Minibinder designs against an Oscillospiraceae transcriptional repressor

Target sequence: MIQRRFSKQRQIIYDMIVNNPVHPTADYIYNFLKGEYPELSLGTVYRNLNVLTEMGLILKITSQSDSEHYDANTSNHYHLMCEECNHIFDLSVPYLDKIEEDAQTNCKHKIKYHSLVFTGVCEHCINEK

Starting binder, 63 residues: QQRSEIYYRRFDRLLRWLKRNGFDDLYAEFKEIRDRLRRSGGGLSREAFRIAARALLRRLAQQ

A model of the two together, with the target as the first chain:
Amino acid sequence: MIQRRFSKQRQIIYDMIVNNPVHPTADYIYNFLKGEYPELSLGTVYRNLNVLTEMGLILKITSQSDSEHYDANTSNHYHLMCEECNHIFDLSVPYLDKIEEDAQTNCKHKIKYHSLVFTGVCEHCINEK
Amino acid sequence: QQRSEIYYRRFDRLLRWLKRNGFDDLYAEFKEIRDRLRRSGGGLSREAFRIAARALLRRLAQQ
Repeated sequence: MIQRRFSKQRQIIYDMIVNNPVHPTADYIYNFLKGEYPELSLGTVYRNLNVLTEMGLILKITSQSDSEHYDANTSNHYHLMCEECNHIFDLSVPYLDKIEEDAQTNCKHKIKYHSLVFTGVCEHCINEK
Repeated sequence: QQRSEIYYRRFDRLLRWLKRNGFDDLYAEFKEIRDRLRRSGGGLSREAFRIAARALLRRLAQQ
């Protein structure tokens, strides 16, 4: 359908996230790219982020914040959302590979995957007070 | 490591997306790439997955 018209912009957005692993928001991506790509709209950024997420090329990080963050590291890993500065940080805590299997015990629902975002205070914010 | 198998699962998700969206020729092409990689043994690295992902995005941009 319309996806062919947006495929060039999708490549540009994907490459920006891969090359800038700062867990960007849609607004961050838009502001980063709009100078070089003035025809790019925030709505187009959201549309392509949704497609890239559906394709499994990026992860959408949903936290307590109203803004979603995106990550091109699609391996199994966890994040911290700092409630003081609202930035997202990678965590090295071992991935819980068996948690879906454990949850499936005596459960009639089909459990496919989990997501988990820790909330806390990053080391920078701790050291500031 | 689990990372090797995770990237094959990501590749399978890409293939399902292609089929669901009617890209039959690209589906067949990328499925053969995925099958060839799996026959060669070993895991799929993050770098190899990203190379395949970029190749697919470039091909979609040419449509």

The site on the repressor combined a helical face carrying Y14, D15 and V18, a helix end and loop running from V51 to L57, and a loop from A72 to N76. The binder met it with helices 1 and 3. All structures and binding effects described here were computed, and none was observed in an experiment. Substitutions were made in the binder, and each design was compared with the template, meaning the best design up to that point.

1. The first design combined R10I, L14Q and Q63R. In helix 1, binder R10 had hydrogen-bonded to the backbone of target T74, and L14 had packed on target M55 and L57; the terminal Q63 had no steady contact. The design ranked worse, and its pose was uncertain. Losing a hydrogen-bond donor and putting an amide against nonpolar side chains were both plausible costs.

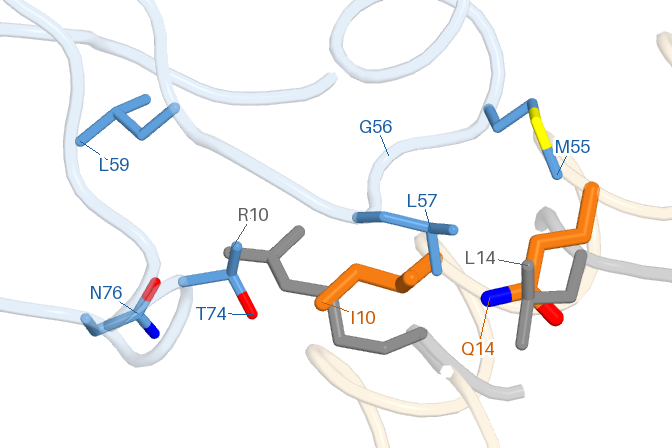
R10I and L14Q near target M55, L57 and T74, with old side chains gray, new ones orange and target residues blue. In every panel, a dashed line is a polar contact in that particular model; the text goes by what most predictions agree on, which may be fewer bonds.

2. Next came R13F, L60K and A61L. Binder R13, in helix 1, had hydrogen-bonded to the backbone of target T53 and E54. At the end of helix 3, L60 had grazed target S7 and M55, and A61 had rested on S7. The modelled interaction became much weaker, with no reliable placement. Phenylalanine cannot donate hydrogen bonds to the carbonyls at a helix end, though the other substitutions may also have contributed.

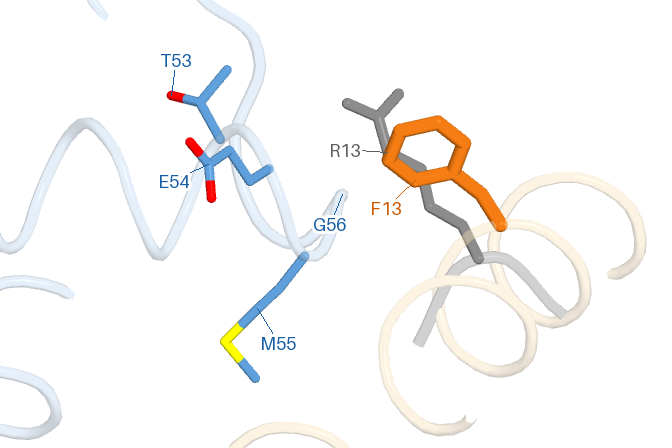
R13F beside target T53, E54, M55 and G56.

3. R36E changed a helix 2 residue with no steady contact, while R54S replaced a helix 3 arginine that packed on target Y14 and formed a salt bridge with D15. The pair was computed to be unfavorable. Binder S54 only brushed those residues, E36 made no contact, and R50 lost its hydrogen bond to the backbone of target A72. Either the lost contacts or the charge reversal at binder position 36 could have been responsible.

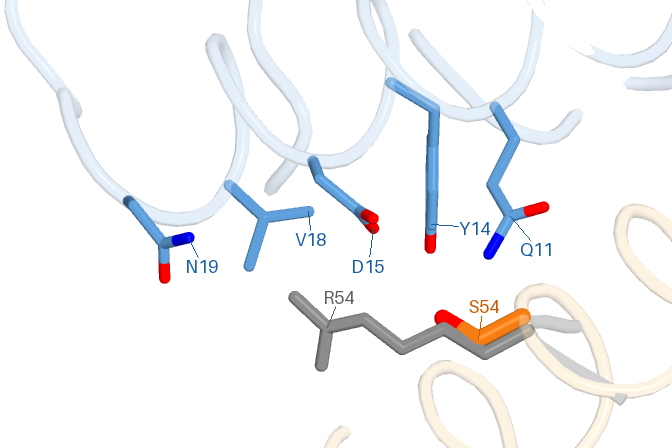
R54S facing target Y14, D15 and V18.

4. L14Q was paired with L60I, changing the leucine on target M55 and L57 and the one that grazed target S7 and M55. This design ranked worse and could not be placed with confidence. Both designs carrying L14Q had now fallen behind, suggesting that this nonpolar patch suited leucine better than glutamine.

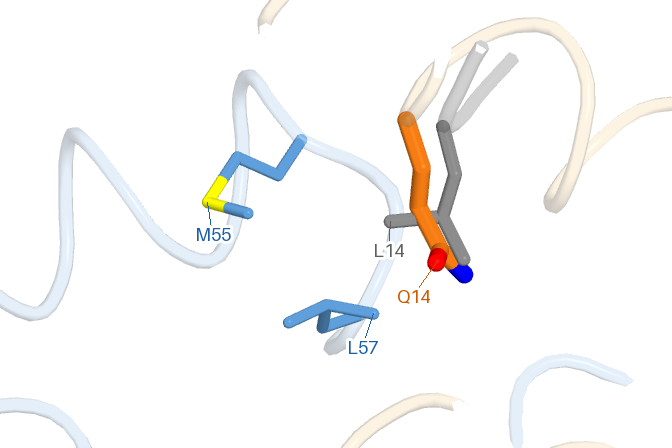
L14Q next to target M55 and L57.

5. W17F accompanied L60I. Binder W17, in helix 1, had lain across target V51, E54 and M55, whereas L60 had made only glancing contact. The combination was computed to be strongly unfavorable, and no dependable pose emerged. The smaller ring may have covered too little of the target helix, although L60I was never tested alone.

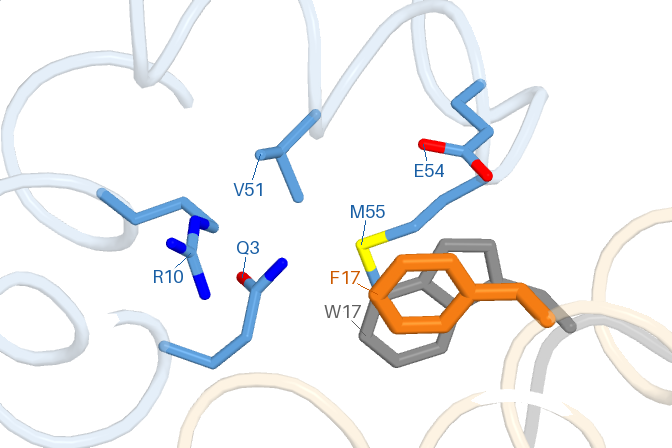
W17F with target V51, E54 and M55.

6. This design carried Q2S, Y7Q and R46L. In helix 1, binder Q2 had brushed target D97 and Y7 had packed on target S75; in helix 3, R46 had hydrogen-bonded to target N73. It ranked far better and became the template. Binder Q7 hydrogen-bonded to target T74, L46 packed on N73, and S2 had no steady contact. Binder R10 traded its bond to the T74 backbone for packing on target G56 and L59. A slim amide may have suited this polar loop better than an aromatic ring, but the three substitutions shared the credit.

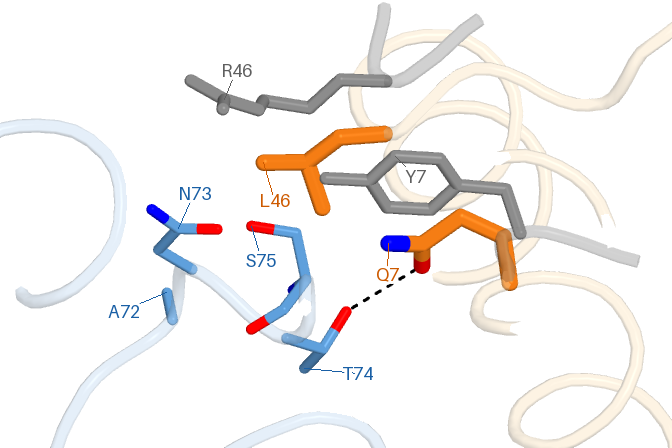
Y7Q and R46L along the target loop from A72 to S75.

7. Q1S, R13K and L57E were made together. Binder Q1 had skimmed target D97, and R13 had bonded to the backbone of target T53 and E54. Binder L57, in helix 3, had nestled among target R10, Q11, Y14, L52, M55 and L57. Predicted binding was much weaker, and the pose was unresolved. Burying a carboxylate in that largely nonpolar pocket was probably costly, and lysine may not have bridged the carbonyls as arginine had.

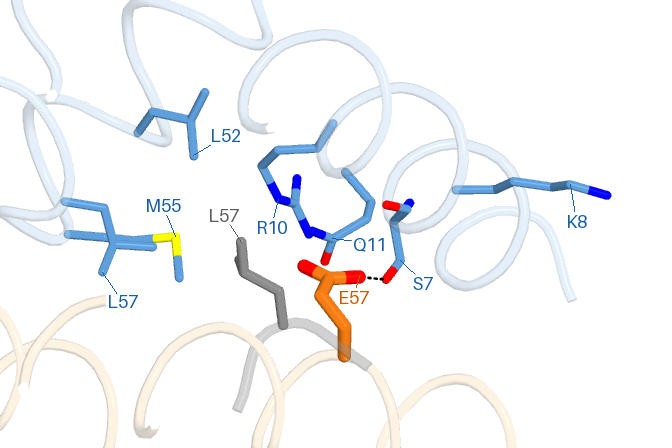
L57E among target R10, Q11, L52, M55 and L57.

8. Q1N altered the binder's first residue, which skimmed target D97, and A53M altered a helix 3 alanine set against target Y14 and L57. The result ranked far worse. Binder N1 had no steady contact, and M53 kept only target L57. Binder R54 gained target V18, but L14 and F49 both lost their packing on target L57. The longer side chain probably crowded a close fit and displaced its neighbors.

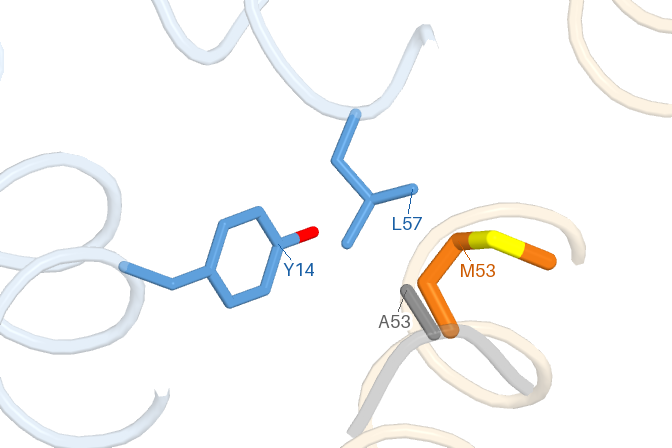
A53M against target Y14 and L57.

9. I6A shortened a helix 1 residue that packed on target N76, and A48T changed a helix 3 residue with no steady contact. The modelled interaction grew stronger, and this design became the template. Binder A6 packed on target S75, T48 remained out of contact, and L14 gained a backbone-to-backbone hydrogen bond with target M55. Less bulk may have let helix 1 settle closer, though an indirect effect of A48T was also possible.

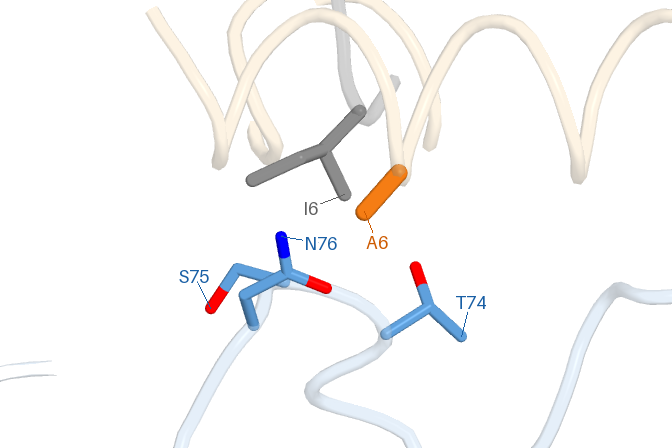
I6A beside target T74, S75 and N76.

10. R10Q and R54S replaced two binder arginines. In the template, R10 packed on target G56 and T74 and bonded to the I58 backbone, while R54 held target Y14 and D15. The ranking hardly moved, so the template stayed. Binder Q10 kept the packing and bonded to the backbone of target G56 instead; S54 made only faint contacts. The salt bridge therefore seemed dispensable here, a caution against blaming design 3 on R54S alone.

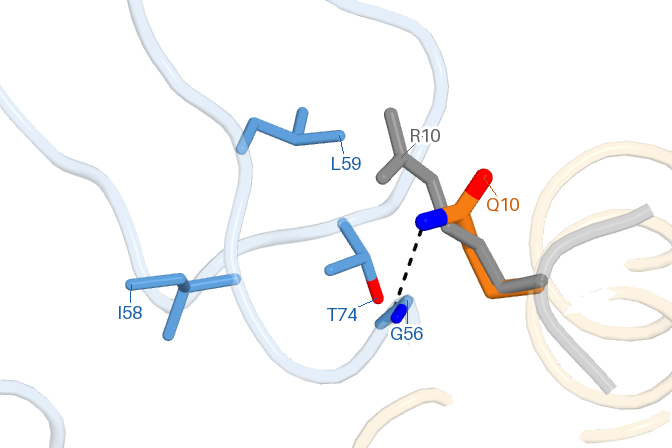
R10Q near target G56, I58, L59 and T74.

11. Y8F, at a helix 1 position with no steady contact, was tried with R10Q and R54S, which again replaced the arginines on target G56, I58 and T74 and on target Y14 and D15. The computed effect was about neutral. Binder Q10 and S54 behaved as before and F8 stayed off the target, although R13 lost its bond to the target E54 backbone. Comparison with design 10 suggested that the tyrosine hydroxyl mattered little.

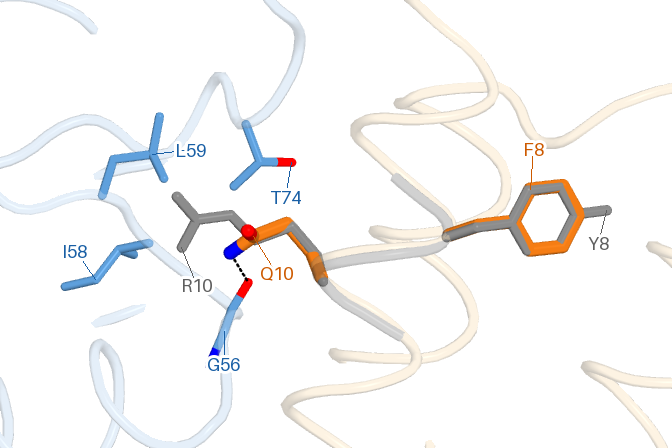
R10Q and Y8F, shown with target G56, I58, L59 and T74.

12. S2L, L60T and A61E changed both ends of the binder. In the current template, S2 hydrogen-bonded to target D97 and, through backbone, to N76; L60 grazed target S7 and M55, and A61 sat on S7. The set was computed to be strongly unfavorable. Binder L2 merely packed on target D97, T60 lost contact, and E61 lay against target S7 and K8 without a salt bridge. Binder Q7 gained a bond to target S75, but that apparently did not offset the losses at the ends.

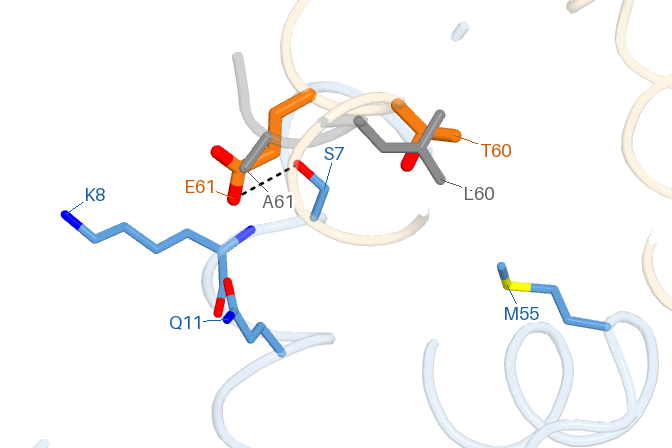
A61E and L60T near target S7, K8, Q11 and M55.

13. This design introduced Q7N, F49R and R54E. Binder Q7 had bonded to target T74, F49 in helix 3 had packed on target L57, and R54 had paired with target D15. It ranked far worse. Binder N7 lost contact, R49 left target L57 to bond with T74, and E54 stayed on target Y14 with its negative charge close to D15. Binder R10 shifted from target G56 to bonds with T74 and N76. Charge repulsion and lost nonpolar packing were the likely costs.

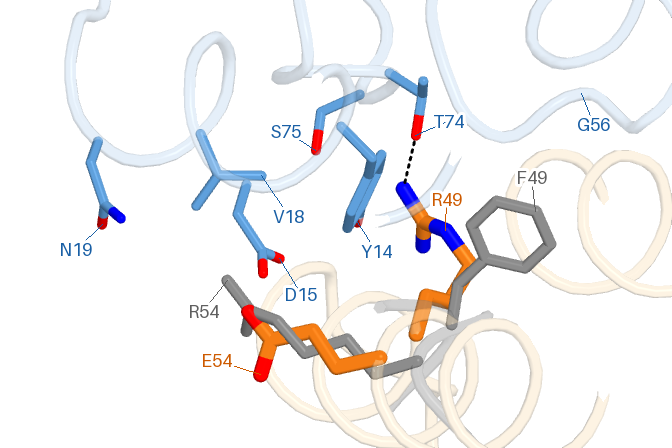
R54E and F49R with target Y14, D15, T74 and S75.

14. W17R, A53P and L56Q came next. Binder W17 had covered target V51, E54 and M55, A53 had fitted against target Y14 and L57, and L56 in helix 3 had just reached target M55. The modelled interaction weakened sharply, leaving no trustworthy pose. Proline could have disrupted helix 3, and the other two substitutions brought polar groups toward the target's methionine.

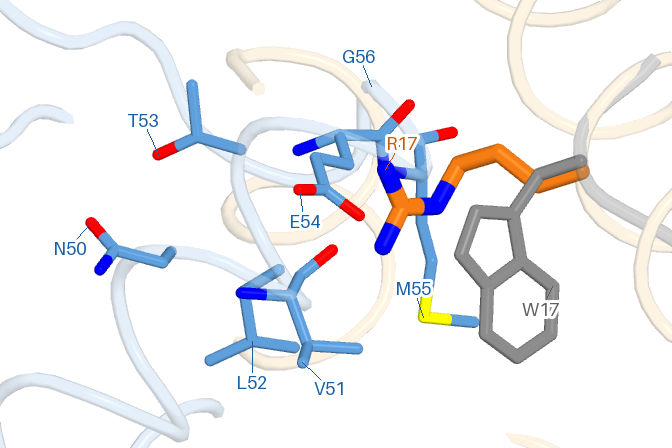
W17R near target V51, E54 and M55, with the variant laid onto the earlier design's pose.

15. L14F was combined with L60A and A61G. Binder L14 had packed on target M55 and L57 and shared a backbone bond with M55, while L60 and A61 lay by target S7. The design ranked far worse. Binder F14 retained only target L57, and A60 and G61 scarcely reached the target. New packing by binder Q7, F49 and L56 did not compensate. The ring may have fitted poorly beside target M55, and glycine may have frayed the end of helix 3.

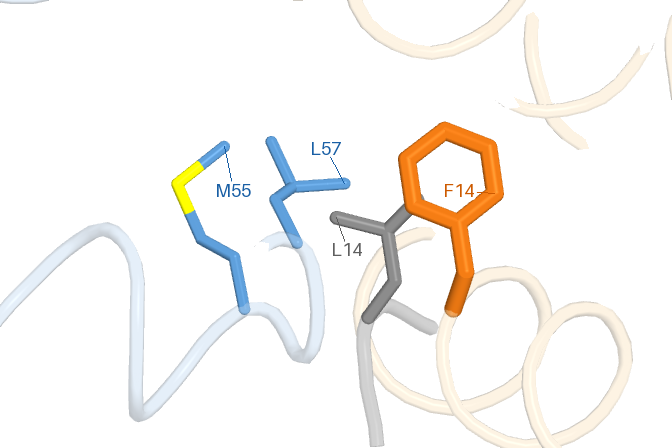
L14F against target M55 and L57.

16. L46K, F49I and R50F all fell in helix 3. Binder L46 had packed on target N73, F49 on target L57, and R50 on target V18, with a bond to the A72 backbone. Predicted binding was essentially unchanged, and the template was kept. Binder K46 still packed on target N73, I49 only brushed Y14, and F50 packed on V18 and A72. Binder R54 added contacts with target V18 and N19, while Q7, R13 and L14 each lost an interaction. Gains and losses may have cancelled.

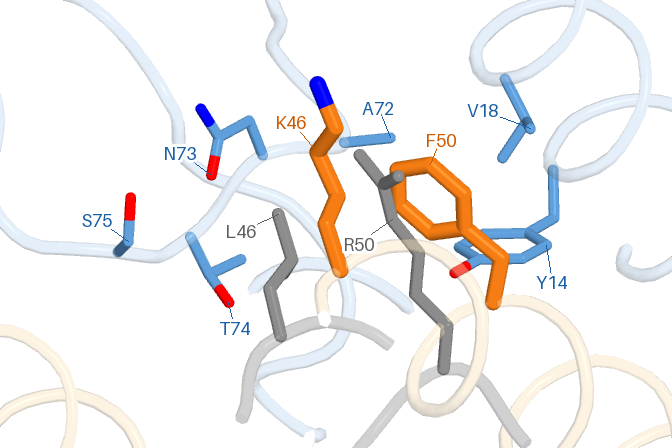
R50F and L46K near target Y14, V18, A72 and N73.

17. R3E, Q7N and F49H were tried together. Binder R3, in helix 1, had grazed target S75, Q7 had bonded to target T74, and F49 had packed on target L57. The combination was computed to be unfavorable. Yet binder E3 packed on target S75, N7 bonded to both T74 and S75, and H49 stayed on target L57. These contacts did not explain the decline.

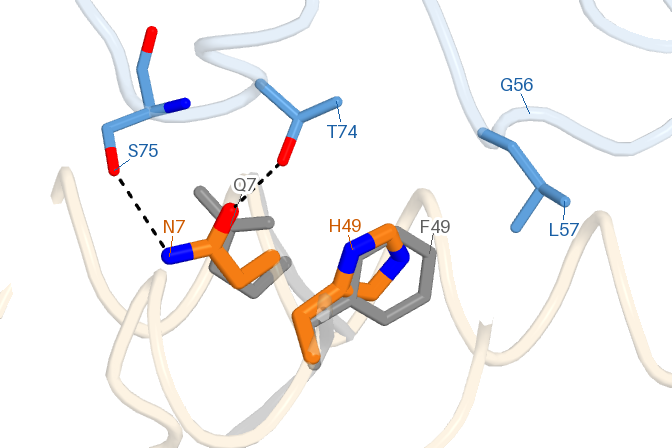
Q7N and F49H with target G56, L57, T74 and S75.

The best design overall was design 9, which carried Q2S, I6A, Y7Q, R46L and A48T. It ranked far better than the starting binder and had a confidently predicted interface.

Final sequence: QSRSEAQYRRFDRLLRWLKRNGFDDLYAEFKEIRDRLRRSGGGLSLETFRIAARALLRRLAQQ

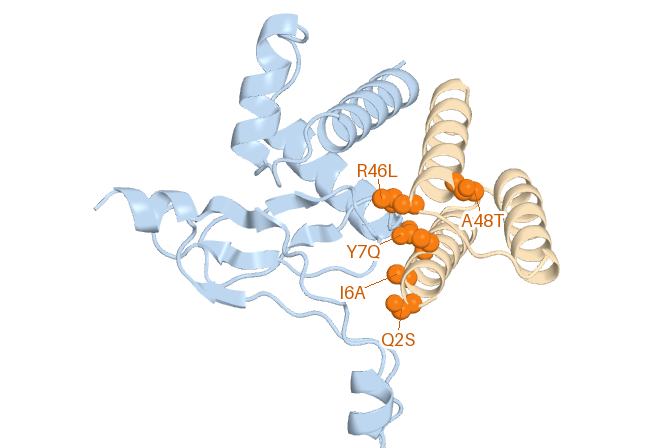
The final complex, with the target pale blue, the binder pale orange and side chains that differ from the start as orange spheres.

The predictions favored a closely fitted nonpolar center over target V51, M55, L57 and Y14, made of binder leucines at 14 and 57, tryptophan at 17 and a small alanine at 53. They also favored arginine at binder 13, bonding to the backbone of target T53 and E54. Along the target loop from N73 to N76, the preferred combination was a small residue at binder 6, glutamine at 7 and leucine at 46, with serine at 2 reaching target D97. Most substitutions came in groups, so these preferences remain inferences.

The binder's edges allowed more choice. Position 10 accepted arginine or glutamine, both able to donate a hydrogen bond to the target backbone, and 54 tolerated serine alongside that glutamine. Lysine, isoleucine and phenylalanine were tolerated together at 46, 49 and 50. The predictions argued against polar or charged groups in the center, an aromatic ring at binder 14, bulk or proline at 53, and an acid facing target D15. Every design that altered binder L60 or A61 also ranked worse, so that helix end was best left as it was.